# Tuning a minibinder against a PD-(D/E)XK nuclease superfamily protein

The target, from the PD-(D/E)XK nuclease superfamily: MSNYFIDTNQKQITFTDNRFYTTESGKFIPSVTTILNAFPKDAHFFQWLKQVGSEADTIRDEAGKRGSIVHSLTERYDAGEEVNLLDNGGNIGYKMSEWTMFERYVEYRKQVDQEIMYSEINFISEQLGYAGTIDRVTQINGKNYLIDIKTSNTIYDHYWCQLAAYNQLMIDAYKSVNIIDYVAILWLNAKTRTAGKNGAIQGAGWQLIIREDSERENDLRLFNATKLLWDAQNSDMKPNNKSYSLTHKL

The starting 67-residue minibinder: DEELRELALANGFEESERKGIARYSREDLTVSRQGKLYELTFRGQSIMYADKEDFMEDMRERIAELD

Predicted structure:
């Protein structure tokens, strides 16, 4: 594990929507999600861009903020912290969408007995050339789940590539031993696939969506192909450290 | 789970076994009970439910879609 680094203190560097992790040797390793920015977009994505135009950036920014807030709330809840809707001034501290998705997480925890092994844990691999933060690794009914919490409006195919890469990071950390039985998405915005219901929330509004090993092999192959593309296009994309002389004389 | 088996067989599912667990399959829809959890697989997406009512609702909706 000489080139491996676990940092639960979020030693991450983000610039221009790209996330990197620092190693003990001072190198910058791209995140799994940064690499997946090179994942091919489909026709539906481009149609969406044409329809929303300049609002696309705002929509994506708000979705990212919602995801970050909900993740923080779930982590605080799992740590035993009292999580309040009202702030210290008695005002509502979260958007209804954020709080509603958090309440779905609370309900999930009440219904699904599990032992949390890891929460918000960093894995960084110089050997693999990528890094990530895994939301949860839990044991449910005797099986180990690698869980990523999603608040998105849909479940994108590249999410499975993300989870396959996270599983690979754990295999690397565990000296080529795979301790994970399922990679899974906990979807806190779970919508029905029933035609004619316009994507209404289904059931309690959360779903635990799983992926078995056989599908995961193909997911990893797609991630590795995406990484090759990303590397080829982004060989110069590193955080830039530059020093300047403060003094000059003749 | 006898209720699950009865619903599945009444709706044309075929019973099989995988890793010691009874599975019920019809076209792209497969369901099973795994301990306290229910697994529903439809068109390549597998969902684990803890709440039986939520599971049964989704199962009936998928059956209606196949019909």
């Amino acid at each position: 594990m000489s080139n491996y680094f676990i940092d639960t203190n979020q030693k991450q560097i983000t610039f221009t929507d790209n996330r990197f992790y620092t190693t003990e040797s001072g190198k910058f390793i791209p995140s799994v999600t940064t690499i997946l920015n090179a994942f091919p977009k489909d026709a539906h994505f481009f149609q969406w861009l044409k329809q929303v135009g300049s609002e696309a950036d705002t929509i994506r920014d708000e979705a990212g903020k919602r995801g970050s807030i909900v993740h923080s709330l779930t982590e605080r809840y799992d740590a035993g912290e009292e999580v309040n809707l009202l702030d210290n001034g008695g005002n509502i501290g979260y958007k209804m969408s954020e709080w509603t998705m958090f309440e779905r997480y609370v309900e999930y925890r009440k219904q699904v007995d599990q032992e949390i092994m890891y929460s918000e844990i960093n894995f960084i691999s110089e050997q693999l050339g990528y890094a990530g933060t895994i939301d949860r690794v839990t044991q449910i009914n005797g099986k180990n789940y690698l869980i990523d919490i999603k608040t998105s409006n849909t479940i994108y195919d590249h999410y499975w590539c993300q989870l396959a890469a996270y599983n690979q990071l754990m295999i690397d950390a565990y000296k080529s031993v795979n301790i994970i039985d399922y990679v899974a998405i906990l979807w806190l915005n779970a919508k029905t696939r029933t035609a004619g219901k316009n994507g209404a929330i289904q059931g309690a509004g959360w779903q635990l969506i799983i992926r078995e090993d056989s599908e995961r092999e193909n997911d990893l192959r797609l991630f590795n192909a995406t990484k090759l593309l990303w590397d080829a296009q982004n060989s110069d994309m590193k955080p830039n450290n530059k020093s300047y002389s403060l003094t000059h004389k003749l | 789970d006898e209720e699950l088996r009865e619903l599945a067989l009444a709706n044309g599912f075929e019973e099989s076994e995988r890793k010691g667990i009874a599975r019920y399959s019809r076209e792209d829809l497969t369901v099973s009970r795994q301990g306290k959890l229910y697994e529903l697989t439809f068109r390549g997406q597998s969902i684990m439910y803890a709440d039986k009512e939520d599971f049964m609702e989704d199962m009936r909706e998928r059956i209606a879609e196949l019909d």

The site centres on a target strand running from Q207 to R211, with hydrophobic L208, I209 and I210 in the middle. The binder's fifth strand pairs with it through backbone hydrogen bonds, S46 to target I210 and M48 to target L208. Around this strand, the target presents acidic E212 and D213, basic K143 and R193, polar Q111 and N141, and aromatic Y145, Y182 and W206.

All structures and binding effects described here are computed, not measured. Each candidate is compared with the parent sequence, the best design up to that point. Mutations are always in the binder, and residues numbered above 100 belong to the target.

## Candidate 1

What does F42V+Q45F+Y49V do to the starting design?

It is predicted to be strongly deleterious. In the parent sequence, F42 rests against target R193 and forms a backbone hydrogen bond with it, Q45 lies against I209, and Y49 grazes Q202 and Q207. The candidate cannot be placed reliably on the target, so its contacts are unknown. Replacing aromatic rings with small valines may remove support from the binder's sheet.

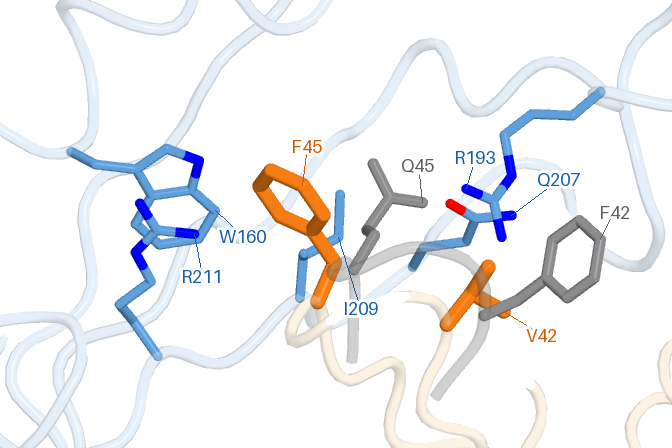
Q45F and F42V overlaid on the parent's pose, with old side chains gray, new ones orange, and target residues including R193 and I209 blue. These views use one predicted model apiece and draw its polar contacts as dashes; a bond that most other predictions lack is treated as absent in the text.

## Candidate 2

How does L37V+G44E+I47Y+A50Y fare?

This combination is also predicted to be strongly deleterious. Before mutation, I47 sits against target Q207 and A50 against Q111, while L37 and G44 make only glancing contact. No dependable binding arrangement emerges afterwards. The tyrosines may be too bulky, and E44 could bring negative charge near target E215, but these effects cannot be separated.

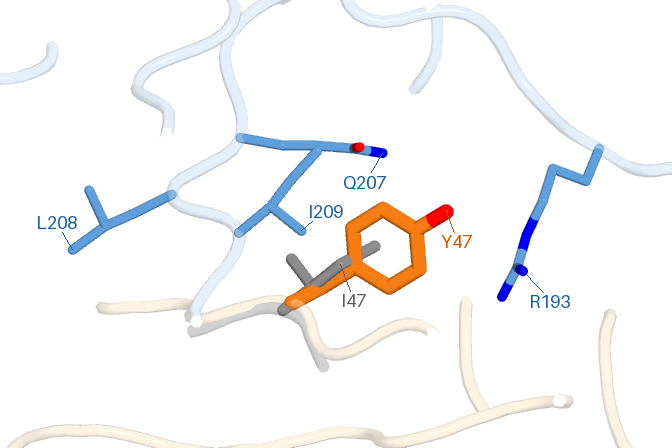
I47Y overlaid on the parent's pose, beside target R193, Q207, L208 and I209.

## Candidate 3

What follows from E39Q+S46P+M48F?

The set is predicted to be deleterious. E39Q removes a negative charge near target E212, which looks reasonable, but S46 and M48 are the residues that pair with the target strand. Proline has no backbone NH and fits poorly in most strands, so it plausibly disrupts pairing with I210. That remains an inference, because the candidate's placement is uncertain.

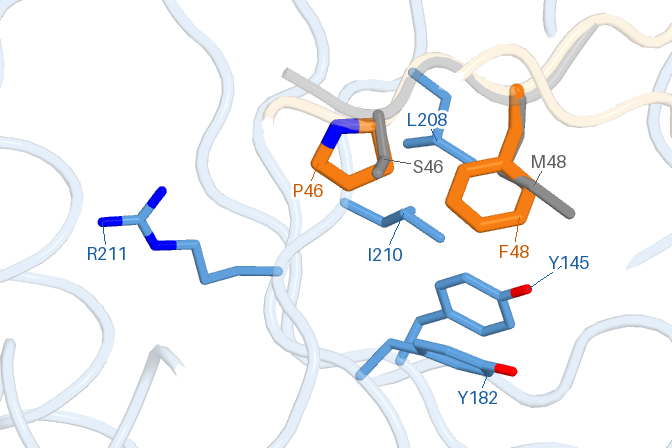
M48F and S46P superimposed on the parent's pose, near target Y145, Y182, L208 and I210.

## Candidate 4

Does G35H+S46D+D51I+D58S help or hurt?

These mutations are predicted to be strongly deleterious. In the parent sequence, G35, D51 and D58 only brush the target, whereas S46 pairs with I210 and leans against it. The candidate has no convincing bound position. Aspartate is a poor strand former and would sit near target E212 and E215, making S46D one possible cause.

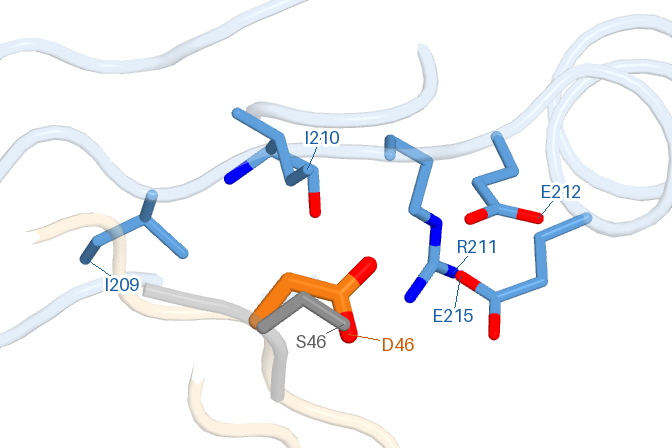
S46D overlaid on the parent's pose, with target I210, E212 and E215.

## Candidate 5

What is the effect of E14V+Q34D+S46G+D67N?

It is predicted to be beneficial, and all four mutations enter the parent sequence. D34 keeps the backbone hydrogen bond that Q34 makes to target N141, now nestles against that residue, and adds a salt bridge to K143. G46 gives up serine's packing on I210 but preserves the backbone pairing. Positions 14 and 67 have no lasting target contact before or after.

Elsewhere, binder L37 gains contact with V112 and T41 with E212, while F42 lets go of R193 and E61 loses its hydrogen bond to T194. The new charge pair is an appealing explanation, though no mutation is tested alone.

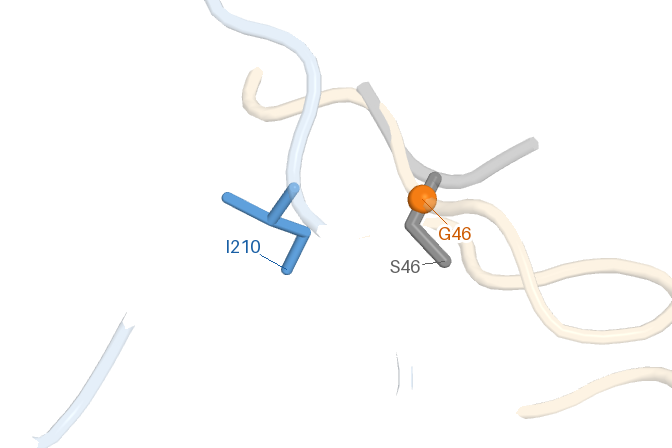
S46G beside target I210.

## Candidate 6

Where does R18G+Q45W+G46M+M48I lead?

The change is predicted to be strongly deleterious. In the parent sequence, R18 forms a salt bridge with target D213, Q45 touches I209, G46 pairs with I210, and M48 covers L208 and I210. No trustworthy complex results from the mutations. Glycine cannot make the salt bridge, and bulkier or differently branched side chains may fit the paired strand poorly.

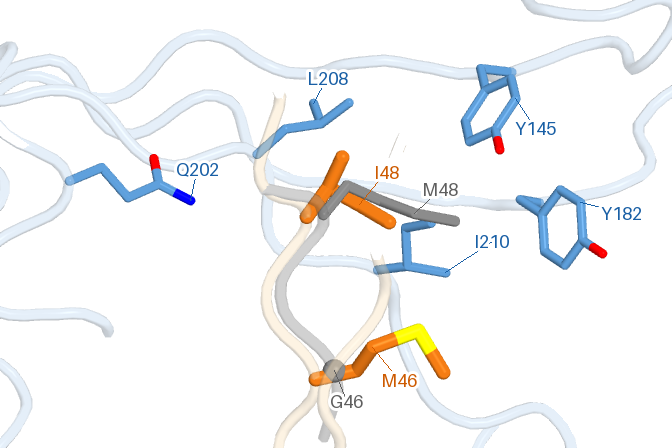
M48I and G46M with target Y145, Y182, L208 and I210.

## Candidate 7

What happens with Y49T alone?

This single mutation is predicted to be strongly deleterious. Y49 only skims target R193 and Q202, yet with threonine the binder has no reliable placement. Such light contacts do not explain the loss. The ring may instead support the binder's own fold, which would also fit the result for candidate 1, containing Y49V.

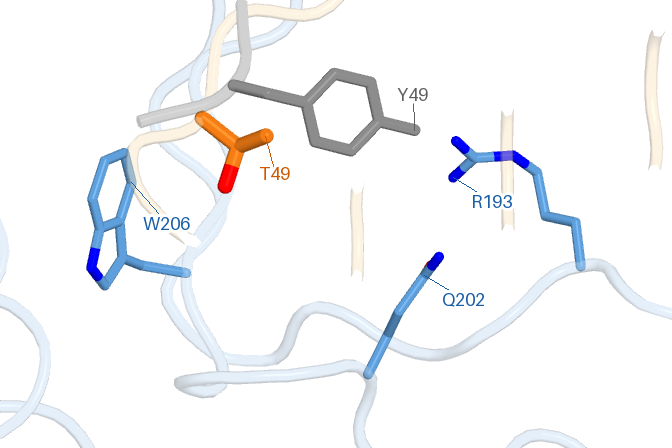
Y49T near target R193, Q202 and W206.

## Candidate 8

How does the design respond to I21Y+I47M+M48T?

Together, these are predicted to be strongly deleterious. In the parent sequence, I21 lightly touches target K143, I47 meets Q207, and M48 lies across L208 and I210. The new contacts cannot be established. Short, polar threonine probably covers that hydrophobic patch less well than methionine, although the other mutations may contribute.

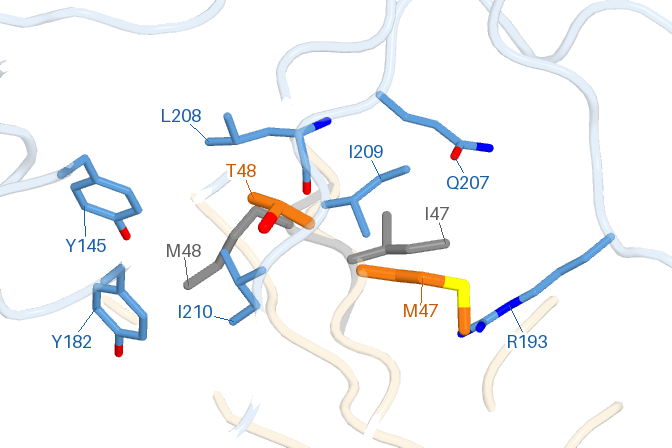
M48T and I47M superimposed on the parent's pose, with target Q207, L208, I209 and I210.

## Candidate 9

What comes of Q45W+G46F+I47W+Y49I, all in the fifth strand?

The result is predicted to be strongly deleterious. The parent's Q45, G46 and I47 run along target I209, I210 and Q207, and the candidate finds no well-defined fit. Consecutive large aromatics may crowd the paired strands, even beside a hydrophobic surface. The loss of Y49 is another suspect, given candidate 7.

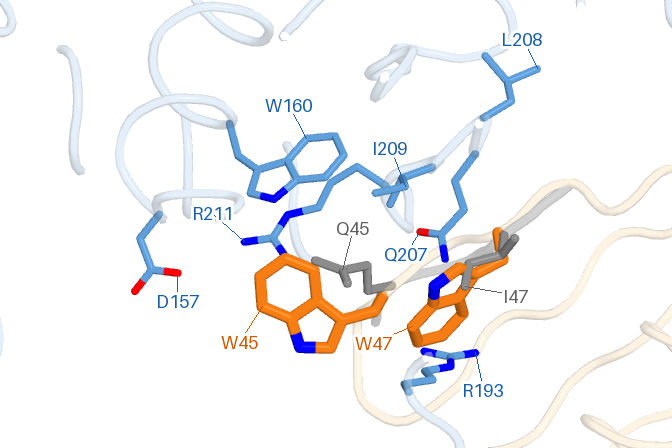
Q45W and I47W overlaid on the parent's pose, near target W160, R193, Q207 and I209.

## Candidate 10

What does L37W+T41M+A50M bring?

It is predicted to be strongly deleterious. Each mutation enlarges a side chain that already meets the target: L37 at V112, T41 at E212, and A50 at Q111 and W206. Overfilling these spaces is a reasonable guess, but the modelled complex is too uncertain to confirm it.

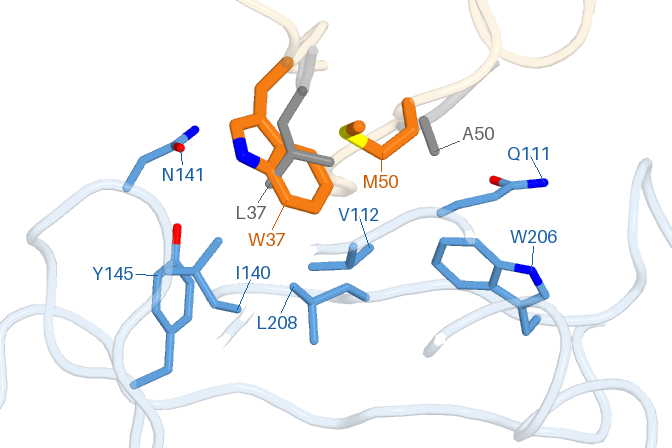
L37W and A50M with target Q111, V112, Y145 and W206.

## Candidate 11

How does A50P fare on its own?

It is predicted to be beneficial and is carried forward. Like alanine, proline at this loop position rests against target Q111 and W206. The contacts change elsewhere: binder I21 settles against K143, R23 forms a salt bridge with E212, Q45 hydrogen-bonds to W160, and R62 no longer sits near the like charge of R193. Proline may stiffen the loop following the fifth strand and so adjust how the sheet meets the target.

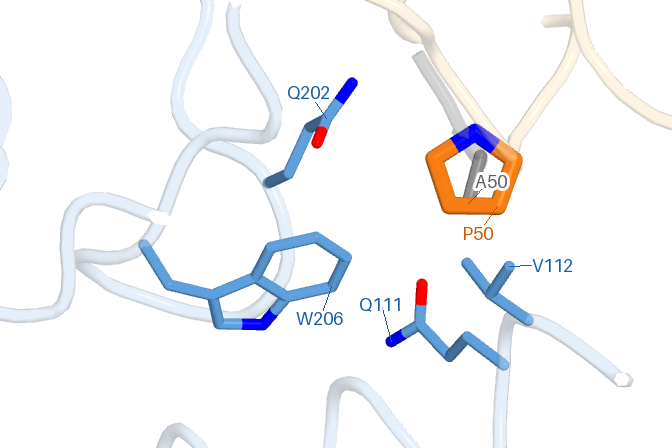
A50P beside target Q111, V112, Q202 and W206.

## Candidate 12

Which way does T30S+E39I+M48L move the design?

The trio is predicted to be beneficial and joins the parent sequence. E39 lies against target I210 but close to negatively charged E212; I39 removes that charge and only grazes I210. L48 retains methionine's backbone pairing with L208 and its packing on L208 and I210, while exchanging contact with Y182 for Y145. Position 30 makes no steady contact, and binder R62 again approaches R193. Reduced repulsion and a better hydrophobic fit are both plausible, and neither is isolated.

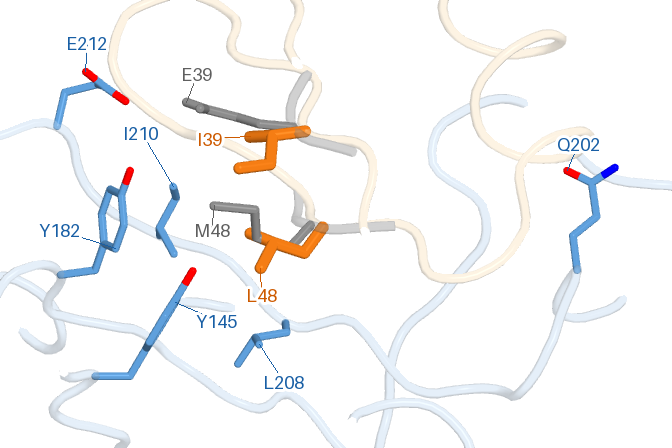
M48L and E39I with target Y145, Y182, L208, I210 and E212.

## Candidate 13

What is the outcome of G35T+I47V+D58W?

This set is predicted to be strongly deleterious. In the parent sequence, D58 forms a salt bridge from the second helix to target R193, whereas W58 has no persistent partner. Binder Q45 also loses its hydrogen bond to W160. T35, like glycine, just brushes N141. V47 makes fuller contact with Q207 than isoleucine does, and R62's charge no longer sits near R193, but the lost polar interactions seem to count for more.

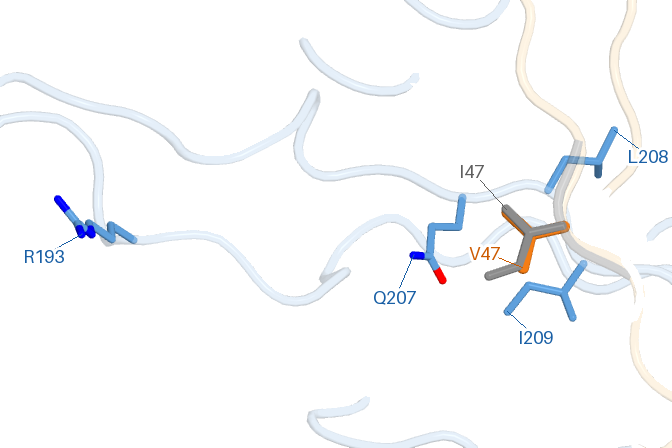
I47V near target R193, Q207, L208 and I209.

## Candidate 14

How does K19E+L37E+R62T compare with the parent sequence?

It is predicted to be strongly deleterious. K19 forms a salt bridge with target D213, hydrogen-bonds to the D181 backbone and lies against Y182; E19 merely skims K143. E37 trades leucine's hydrophobic contact with V112 for a hydrogen bond to N141. The salt bridges from binder R18 to E212 and D34 to K143 also disappear.

T62 replaces a like-charge approach to R193 with a hydrogen bond, and some packing appears elsewhere. These gains apparently cannot offset the poorer charge matching.

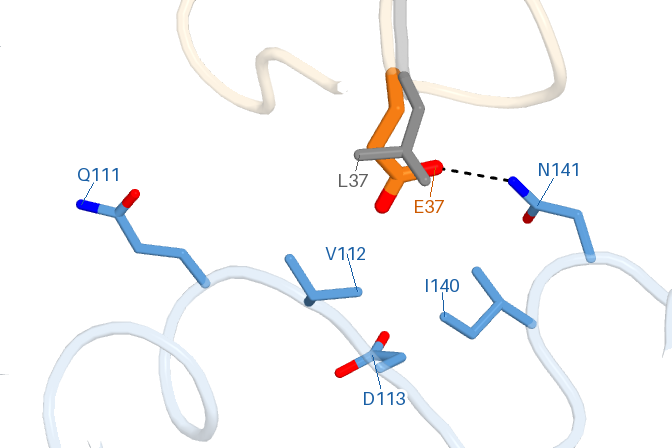
L37E with target Q111, V112, D113, I140 and N141.

## Candidate 15

What does R18E+D34Q+I47R+P50V do?

The combination is predicted to be strongly deleterious. R18 forms salt bridges with target E212 and D213, whereas E18 puts a like charge beside E212. Returning to Q34 keeps the backbone hydrogen bond to N141 and adds a hydrogen bond to Y145, but forfeits the K143 salt bridge. R47 gains a hydrogen bond to Q207, and V50 retains proline's partners. Binder L37 and Q45 lose hold of V112 and W160, respectively. Broken charge pairs again look a likely cause, without being isolated.

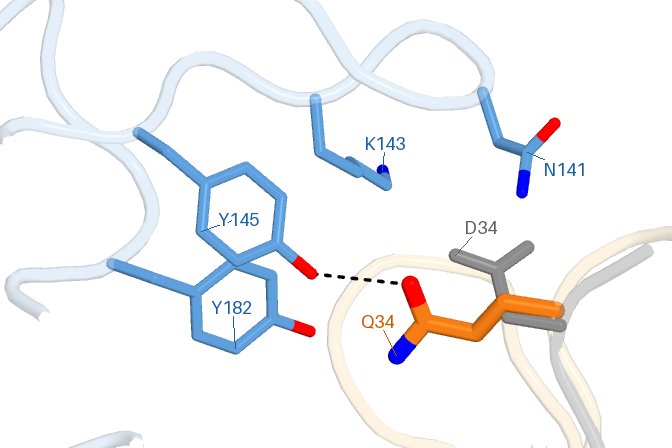
D34Q beside target N141, K143, Y145 and Y182.

## The resulting design

The best design is candidate 12: DEELRELALANGFVESERKGIARYSREDLSVSRDGKLYILTFRGQGILYPDKEDFMEDMRERIAELN

It carries E14V+T30S+Q34D+E39I+S46G+M48L+A50P+D67N. Together, these mutations are predicted to be strongly beneficial relative to the start, and the interface is modelled with confidence.

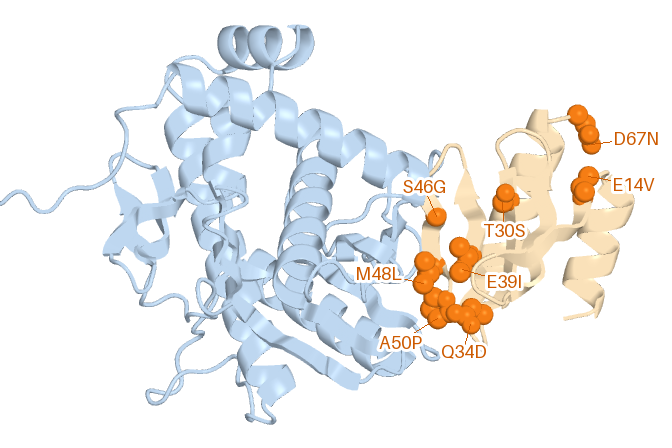
The final complex, with the target pale blue, the binder pale orange, and side chains that differ from the start as orange spheres.

## What this target wants from a binder

The predictions favor a binder strand whose backbone pairs with target L208, I210 and E212, here through L48, G46 and G44. They favor a very small residue at 46, a hydrophobic one such as leucine at 48, and proline in the loop at 50. Binder L37 against V112 and Q45 against W160 extend this core.

Around it, they favor complementary charges: basic residues at binder positions 18, 19 and 23 for the target's E212 and D213 patch, aspartate at 34 for K143, aspartate at 58 for R193, and an uncharged residue at 39. Y49 is best retained despite its light contact.

They disfavor reversing those charges, putting proline or aspartate at 46, and loading the paired strand or positions 37 and 50 with bulky side chains. Only Y49T and A50P are tested alone, so the other preferences are inferred from combined mutations and their modelled contacts.